A methionine sits in an exposed loop, just ahead of a closely spaced pair of cysteines. It is our landmark on the target, an HMA domain-containing protein from Negativicutes.

Here is the target: MVLGKEPHNMERTLNVKGMMCVNCQKHVHDALLAMDGVSAVDVNLEKGTAKVTASREIPMDEFRSVISEAGYELA

And here is the starting binder, a nanobody: QVQLQESGGGLVQAGGSLRLSCAASGFTVEFFNMGWYRQAPGKEREFVAAIIRGGITDYADSVKGRFTISRDNAKNTVYLQMNSLKPEDTAVYYCAARGRLDGDYHDYWGQGTQVTVSS

Predicted starting complex, target first:
Amino acid sequence: MVLGKEPHNMERTLNVKGMMCVNCQKHVHDALLAMDGVSAVDVNLEKGTAKVTASREIPMDEFRSVISEAGYELA
Amino acid sequence: QVQLQESGGGLVQAGGSLRLSCAASGFTVEFFNMGWYRQAPGKEREFVAAIIRGGITDYADSVKGRFTISRDNAKNTVYLQMNSLKPEDTAVYYCAARGRLDGDYHDYWGQGTQVTVSS
């Protein structure tokens, strides 16, 4: 009973390889934001990270599938 | 034995053109994200242009409309066509490659080629 309140949002930081440019950053951002339940995405091109806020627990394989189809690699 | 070999740099007058080449060996450029970066004296290395797998291209705002990145898969080579060159384009230009090879993700760099634009 963590807290008597439901944690409706999860937050996960993904390591994304292959981004070289702002269009890559936008591509990753838009692809992740389109996932069901995702409400926010913050992509840091220089660190190669994407922070995802979602209303459900998303399996890493689902993230990996989205990132791979967009042309990048989830580490 | 992965190598990226840049060529085509040199001295050119403002308004002129140069074509840089990046010949790759040890991997297939078609399946990598390929790009050009540059570094001027006293400045940090900056992004210039990229062609990612699938063929999507992108450019820094400072070169849009003047530079074109392209890929020749048969020659395993990436090009940067630089038109309307300005003194501000003076820098060492580096080819970069990011992709998976032999089960691992790699970030490869060339040695650089000097471009000098005189007024």

Every structure and binding effect we discuss comes from computation, not from measurement. Residues are numbered sequentially along each chain, not by an antibody scheme. Mutations are always in the binder, and each variant is built on the best design so far, which we call the template.

## Variant 1: I52F+Y105M

Judged against the template, I52F+Y105M confers diminished predicted binding. CDR2 gains an aromatic ring and CDR3 gives one up. Neither design has a reliable placement on the target, so contacts cannot tell us why.

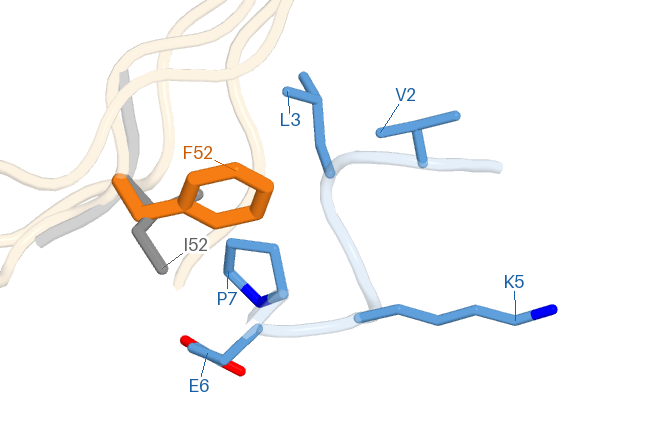
I52F near target V2, L3, K5, E6 and P7, with the old binder laid onto the new pose, the old side chain gray, the new one orange and target residues blue. Only one of the repeated predictions is pictured each time, with dashes for its possible hydrogen bonds; the discussion ignores those that don't recur across predictions.

## Variant 2: Y105R

In the presence of Y105R, modelled binding appears diminished. Trading this CDR3 ring for a flexible, positive side chain leaves the pose unresolved, with no contacts to interpret.

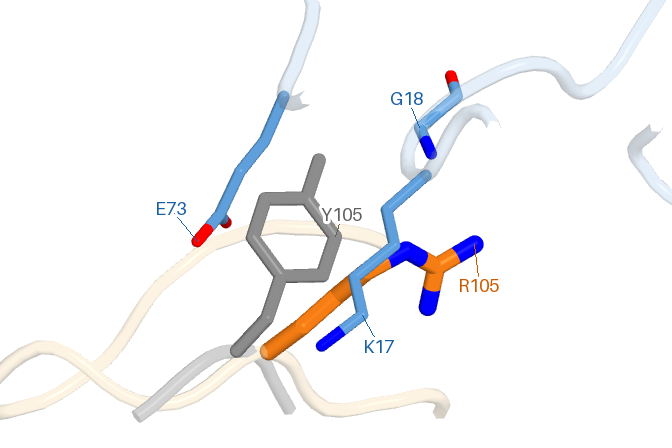
Y105R with target K17, G18 and E73.

## Variant 3: R98K

The predicted interface after R98K is plausibly more stable. A defined pose emerges, with K98 in CDR3 resting against target G18 and M20. Both side chains are positive, so lysine's slimmer tip may simply fit this loop better. We carry R98K forward.

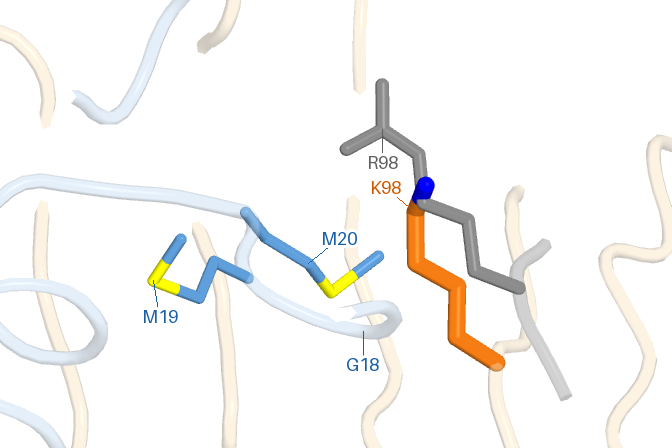
R98K beside target G18, M19 and M20.

## Variant 4: G54L+I56S+D107E

We turn to G54L+I56S+D107E and its consequences: predicted binding improves. In CDR2, L54 leans on target H27, offering a nonpolar surface that glycine lacks. S56 grazes target N23, and E107 in CDR3 grazes target K17 and G18. None of these positions holds a steady contact beforehand.

Elsewhere, binder Y105 gains a hydrogen bond to the target's G18 backbone, while binder N33 gives up its bond to target G71 and replaces binder A50 against target M20. Leucine is a tempting explanation, but it is not tested alone. All three mutations join the template.

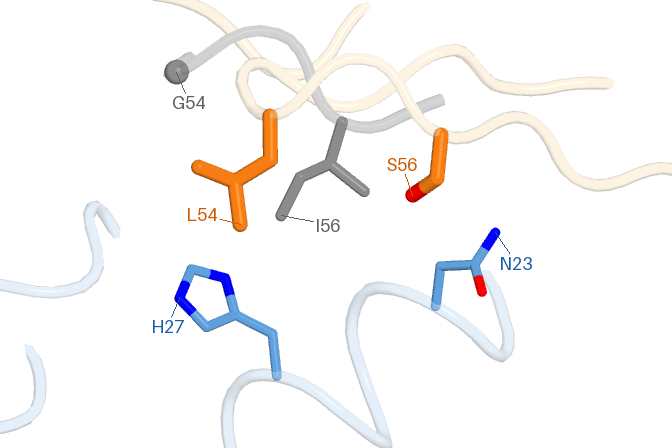
I56S and G54L with target N23 and H27.

## Variant 5: N33W+A96Y+R100L

The modelled grip of N33W+A96Y+R100L loosens sharply, and no dependable pose remains. In the template, N33 in CDR1 and A96 in CDR3 lie by target M20, where large rings may not fit. Binder R100 forms a salt bridge with target E73 and a hydrogen bond to the target's Y72 backbone, neither of which a leucine side chain can supply.

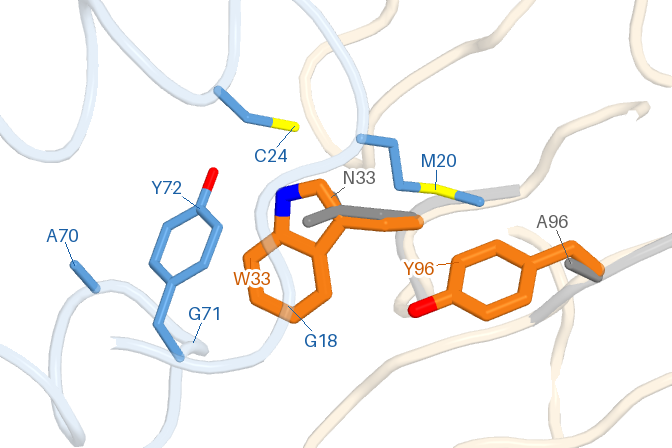
N33W and A96Y laid onto the earlier pose, among target G18, M20, C24, A70, G71 and Y72.

## Variant 6: I52T+K98N

Here's the takeaway for I52T+K98N: predicted binding deteriorates greatly. The template sets I52 against target N23, and K98 against target G18 and M20. With smaller polar replacements the pose becomes uncertain, perhaps because asparagine lacks lysine's reach.

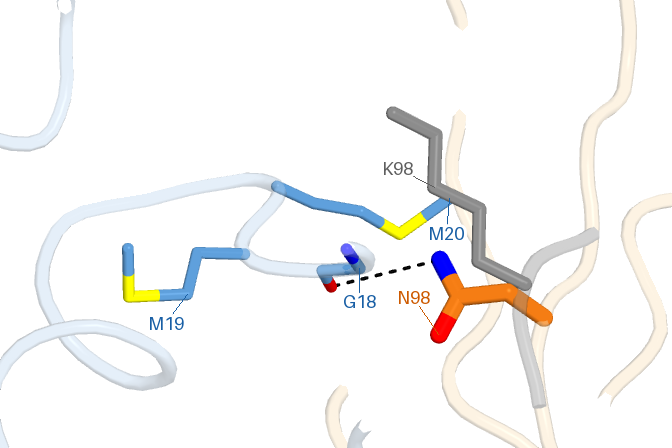
K98N with target G18, M19 and M20.

## Variant 7: I52T+S56I+K98N

Judged against the template, I52T+S56I+K98N confers greatly diminished binding in the model. Adding nonpolar bulk at position 56, where serine only brushes target N23, does not rescue the previous pair. Again the binder has no trustworthy placement.

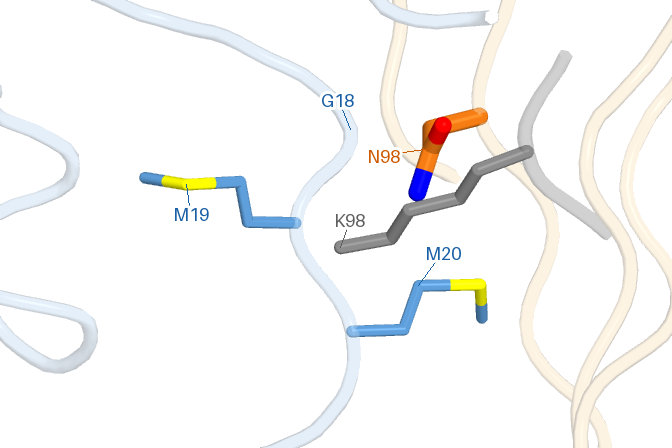
K98N beside the target's G18, M19 and M20.

## Variant 8: L54G+K98R

With L54G+K98R present, computed binding appears diminished. These reversions remove the leucine touching target H27 and the lysine along target G18 and M20, and the pose loses definition. That agrees with variants 3 and 4, without separating the two effects.

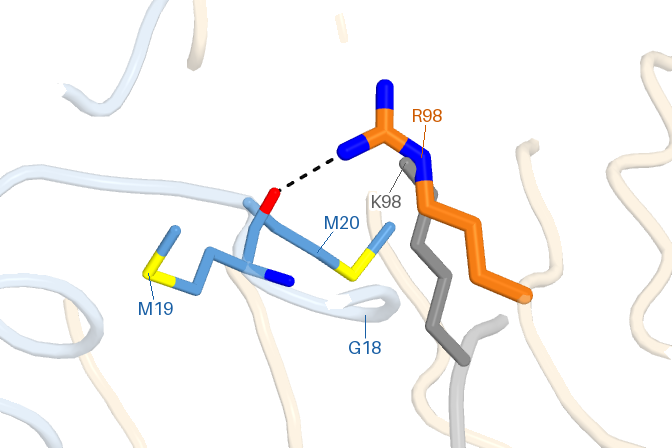
K98R with target G18, M19 and M20.

## Variant 9: S56R+T57I

After S56R+T57I, the modelled interface is plausibly more stable. The long R56 side chain lies against target H27 and hydrogen-bonds to it, replacing serine's faint touch on target N23. Position 57 loses its backbone hydrogen bond to that asparagine.

The pose shifts: binder N33 and Y37 bond to the target backbone at G71 and M20, respectively, binder A50 regains target M20, and binder D58 releases target V22. The benefit may come from this whole rearrangement. We keep both mutations.

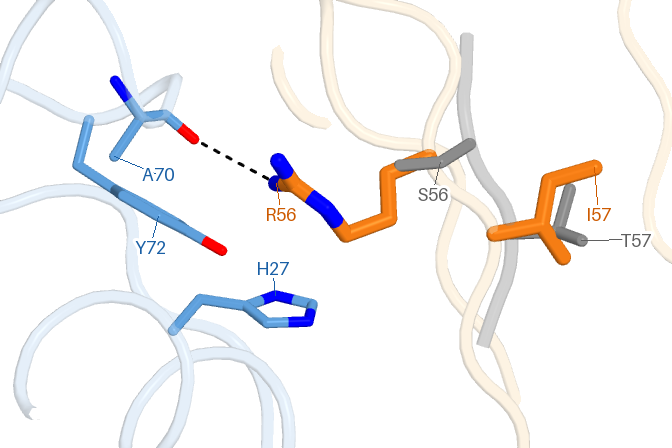
S56R and T57I near target H27, A70 and Y72, with the old binder laid onto the new pose.

## Variant 10: L54F+R56I+K98L

Now consider the consequences of L54F+R56I+K98L: predicted binding worsens greatly. F54 touches target A70 as well as G71, I56 stays against target H27, and L98 still covers target G18 and M20. But the hydrogen bonds to target H27 and the M19 backbone disappear. Binder R53 also loses its salt bridge to target E73 and its bonds to the target backbone at S68 and Y72. New contacts from binder I52 and D58 apparently cannot repay these polar losses.

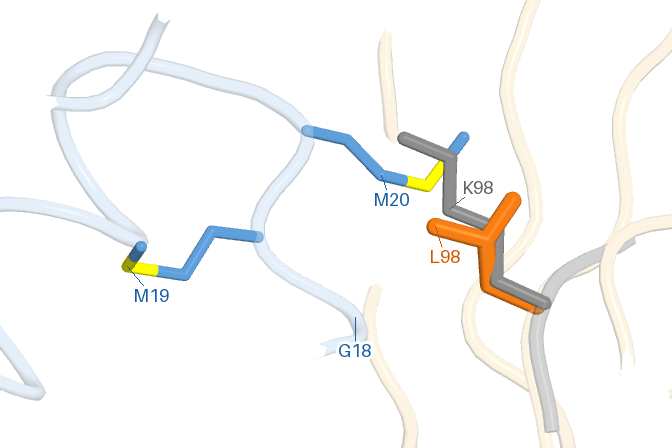
K98L with target G18, M19 and M20.

## Variant 11: R53L

The computed grip of R53L loosens sharply. This CDR2 position still meets target G71, but leucine cannot pair with target E73 or bond to the S68 and Y72 backbone. Binder R100 also loses contact with target E73 and L74. Although binder I52 picks up target Y72, this pose seems to depend on arginine's polar network.

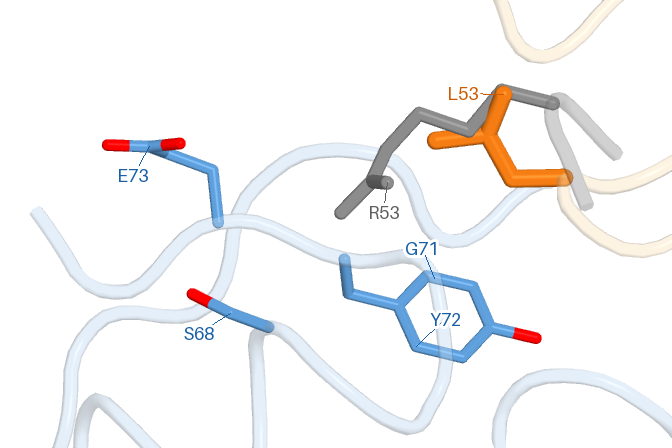
R53L with target S68, G71, Y72 and E73.

## Variant 12: I52T+R53L+R56S

Here's the takeaway for I52T+R53L+R56S: predicted binding improves. The pose shifts, and position 52 leaves target G71 to skim target C21, N23 and C24. S56 moves to target N23, while binder L54 takes over at target H27. Binder N33 swaps its hydrogen bond from target G71 to Y72, binder A50 gains target C21, and binder Y37 leaves target M20.

L53 again forfeits arginine's polar contacts, yet here binder R100 engages target E73 and the Y72 backbone. The smaller residues at 52 and 56 plausibly permit a pose that no longer needs R53, so a mutation that is costly alone can belong to a gain. All three are carried forward.

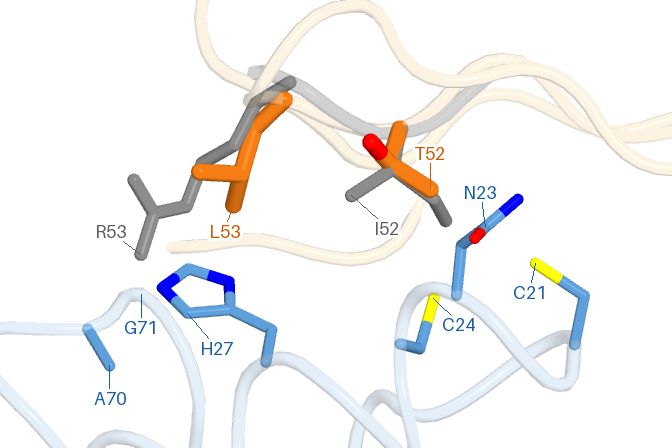
R53L and I52T near target C21, N23, C24, H27, A70 and G71, with the old binder laid onto the new pose.

## Variant 13: D58I+A96D+A97T

Against the template, D58I+A96D+A97T confers much weaker predicted binding, with no reliable pose. Beforehand, D58 in CDR2 rests on target C21, and both CDR3 alanines lightly touch target M20. Placing charge or bulk beside that methionine may be costly, though the change at 58 could matter too.

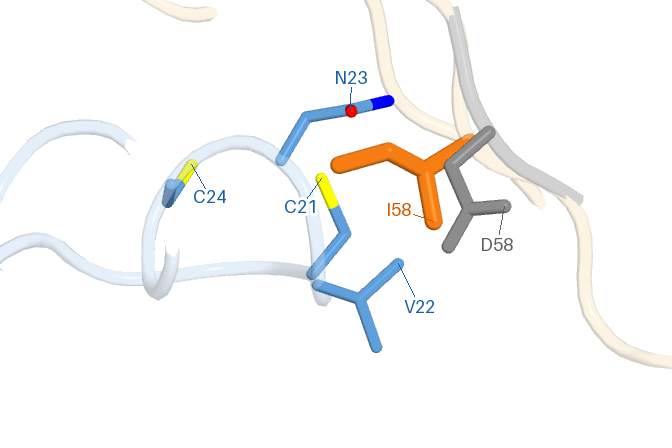
D58I laid onto the earlier pose, near target C21, V22, N23 and C24.

## Variant 14: S56I+I57T+K98L

In the presence of S56I+I57T+K98L, modelled binding appears essentially unaffected. Position 56 still touches target N23, and 57 bonds to it through the binder's backbone, which either residue can offer. L98 preserves contact with target G18 and M20, and binder Y37 returns to that methionine. Unlike in variant 10, lysine has no hydrogen bond to lose, which may explain the tolerance. The template stays.

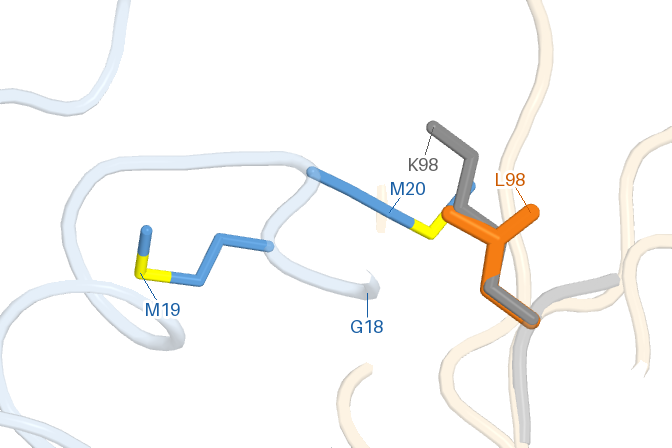
K98L beside target G18, M19 and M20.

## Variant 15: L53Y+I57V+Y105K

The predicted interface after L53Y+I57V+Y105K is plausibly far less stable, and the pose becomes unreliable. The template's Y105 spreads across target K17, G18 and E73 and bonds to the G18 backbone. Lysine removes that ring and brings positive charge near target K17. Tyrosine at 53 might also crowd target G71, while valine at 57 could in principle keep the backbone bond. We cannot apportion the loss.

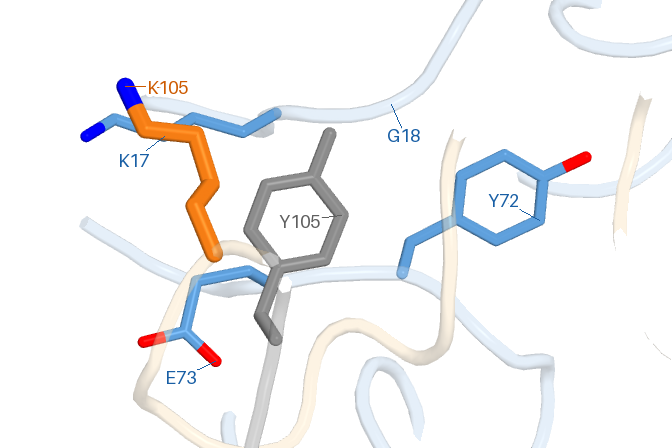
Y105K laid onto the earlier pose, near target K17, G18, Y72 and E73.

## Variant 16: S56T+D58V+A97T

The expected grip of S56T+D58V+A97T loosens greatly, leaving no clear pose. Side chains that branch close to the backbone arrive where the template meets target N23, C21 and M20. As in variant 13, D58 is lost and A97T is present, making both suspects without isolating either.

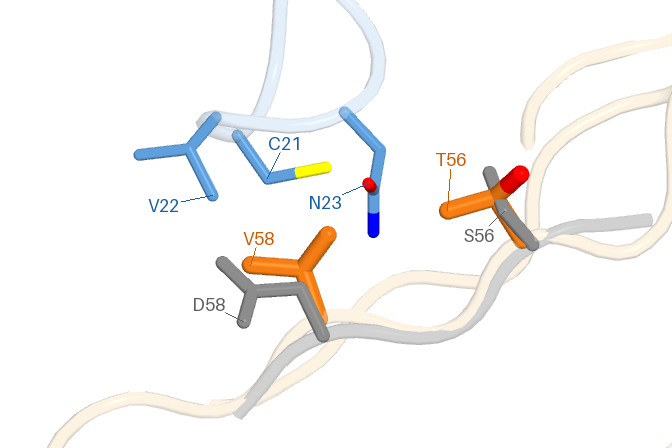
D58V and S56T laid onto the earlier pose, near target C21, V22 and N23.

## What this target wants

The best design overall is variant 12, predicted to bind far better than the start. It carries I52T+R53L+G54L+I56S+T57I+R98K+D107E.

Here is its sequence: QVQLQESGGGLVQAGGSLRLSCAASGFTVEFFNMGWYRQAPGKEREFVAAITLLGSIDYADSVKGRFTISRDNAKNTVYLQMNSLKPEDTAVYYCAAKGRLDGDYHEYWGQGTQVTVSS

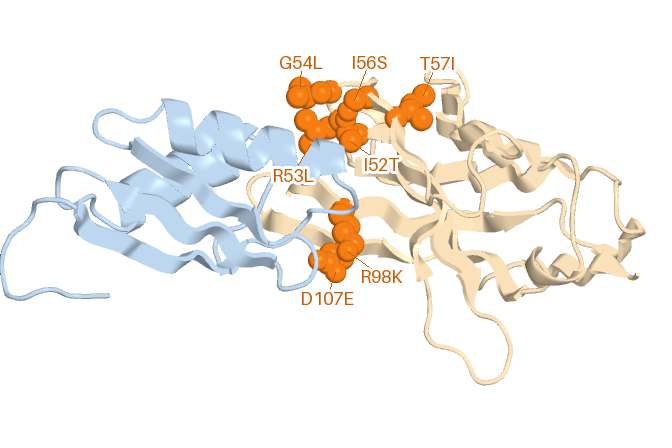
The whole final complex, with the target pale blue, the binder pale orange and side chains that differ from the start as orange spheres.

The predictions favor a close fit around our landmark, target M20, supplied by binder N33, F47, A50 and K98. At 98, lysine does better than arginine, and leucine seems tolerable where the job is packing alone. They also favor an aromatic hydrogen-bonding residue, Y105, by target G18, and an arginine paired with target E73, here R100.

In CDR2, the favored arrangement puts leucines 53 and 54 against target G71 and H27, with small polar residues at 52 and 56, although 56 can also accept isoleucine. The backbone at 57 holds target N23, and D58 meets target C21.

The predictions caution against bulk or charge at 33, 96 and 97, asparagine at 98, and replacing D58, R100 or Y105, though most of that evidence comes from combined mutations. They favor judging each side chain in its pose, and giving up a salt bridge only where another residue can supply it.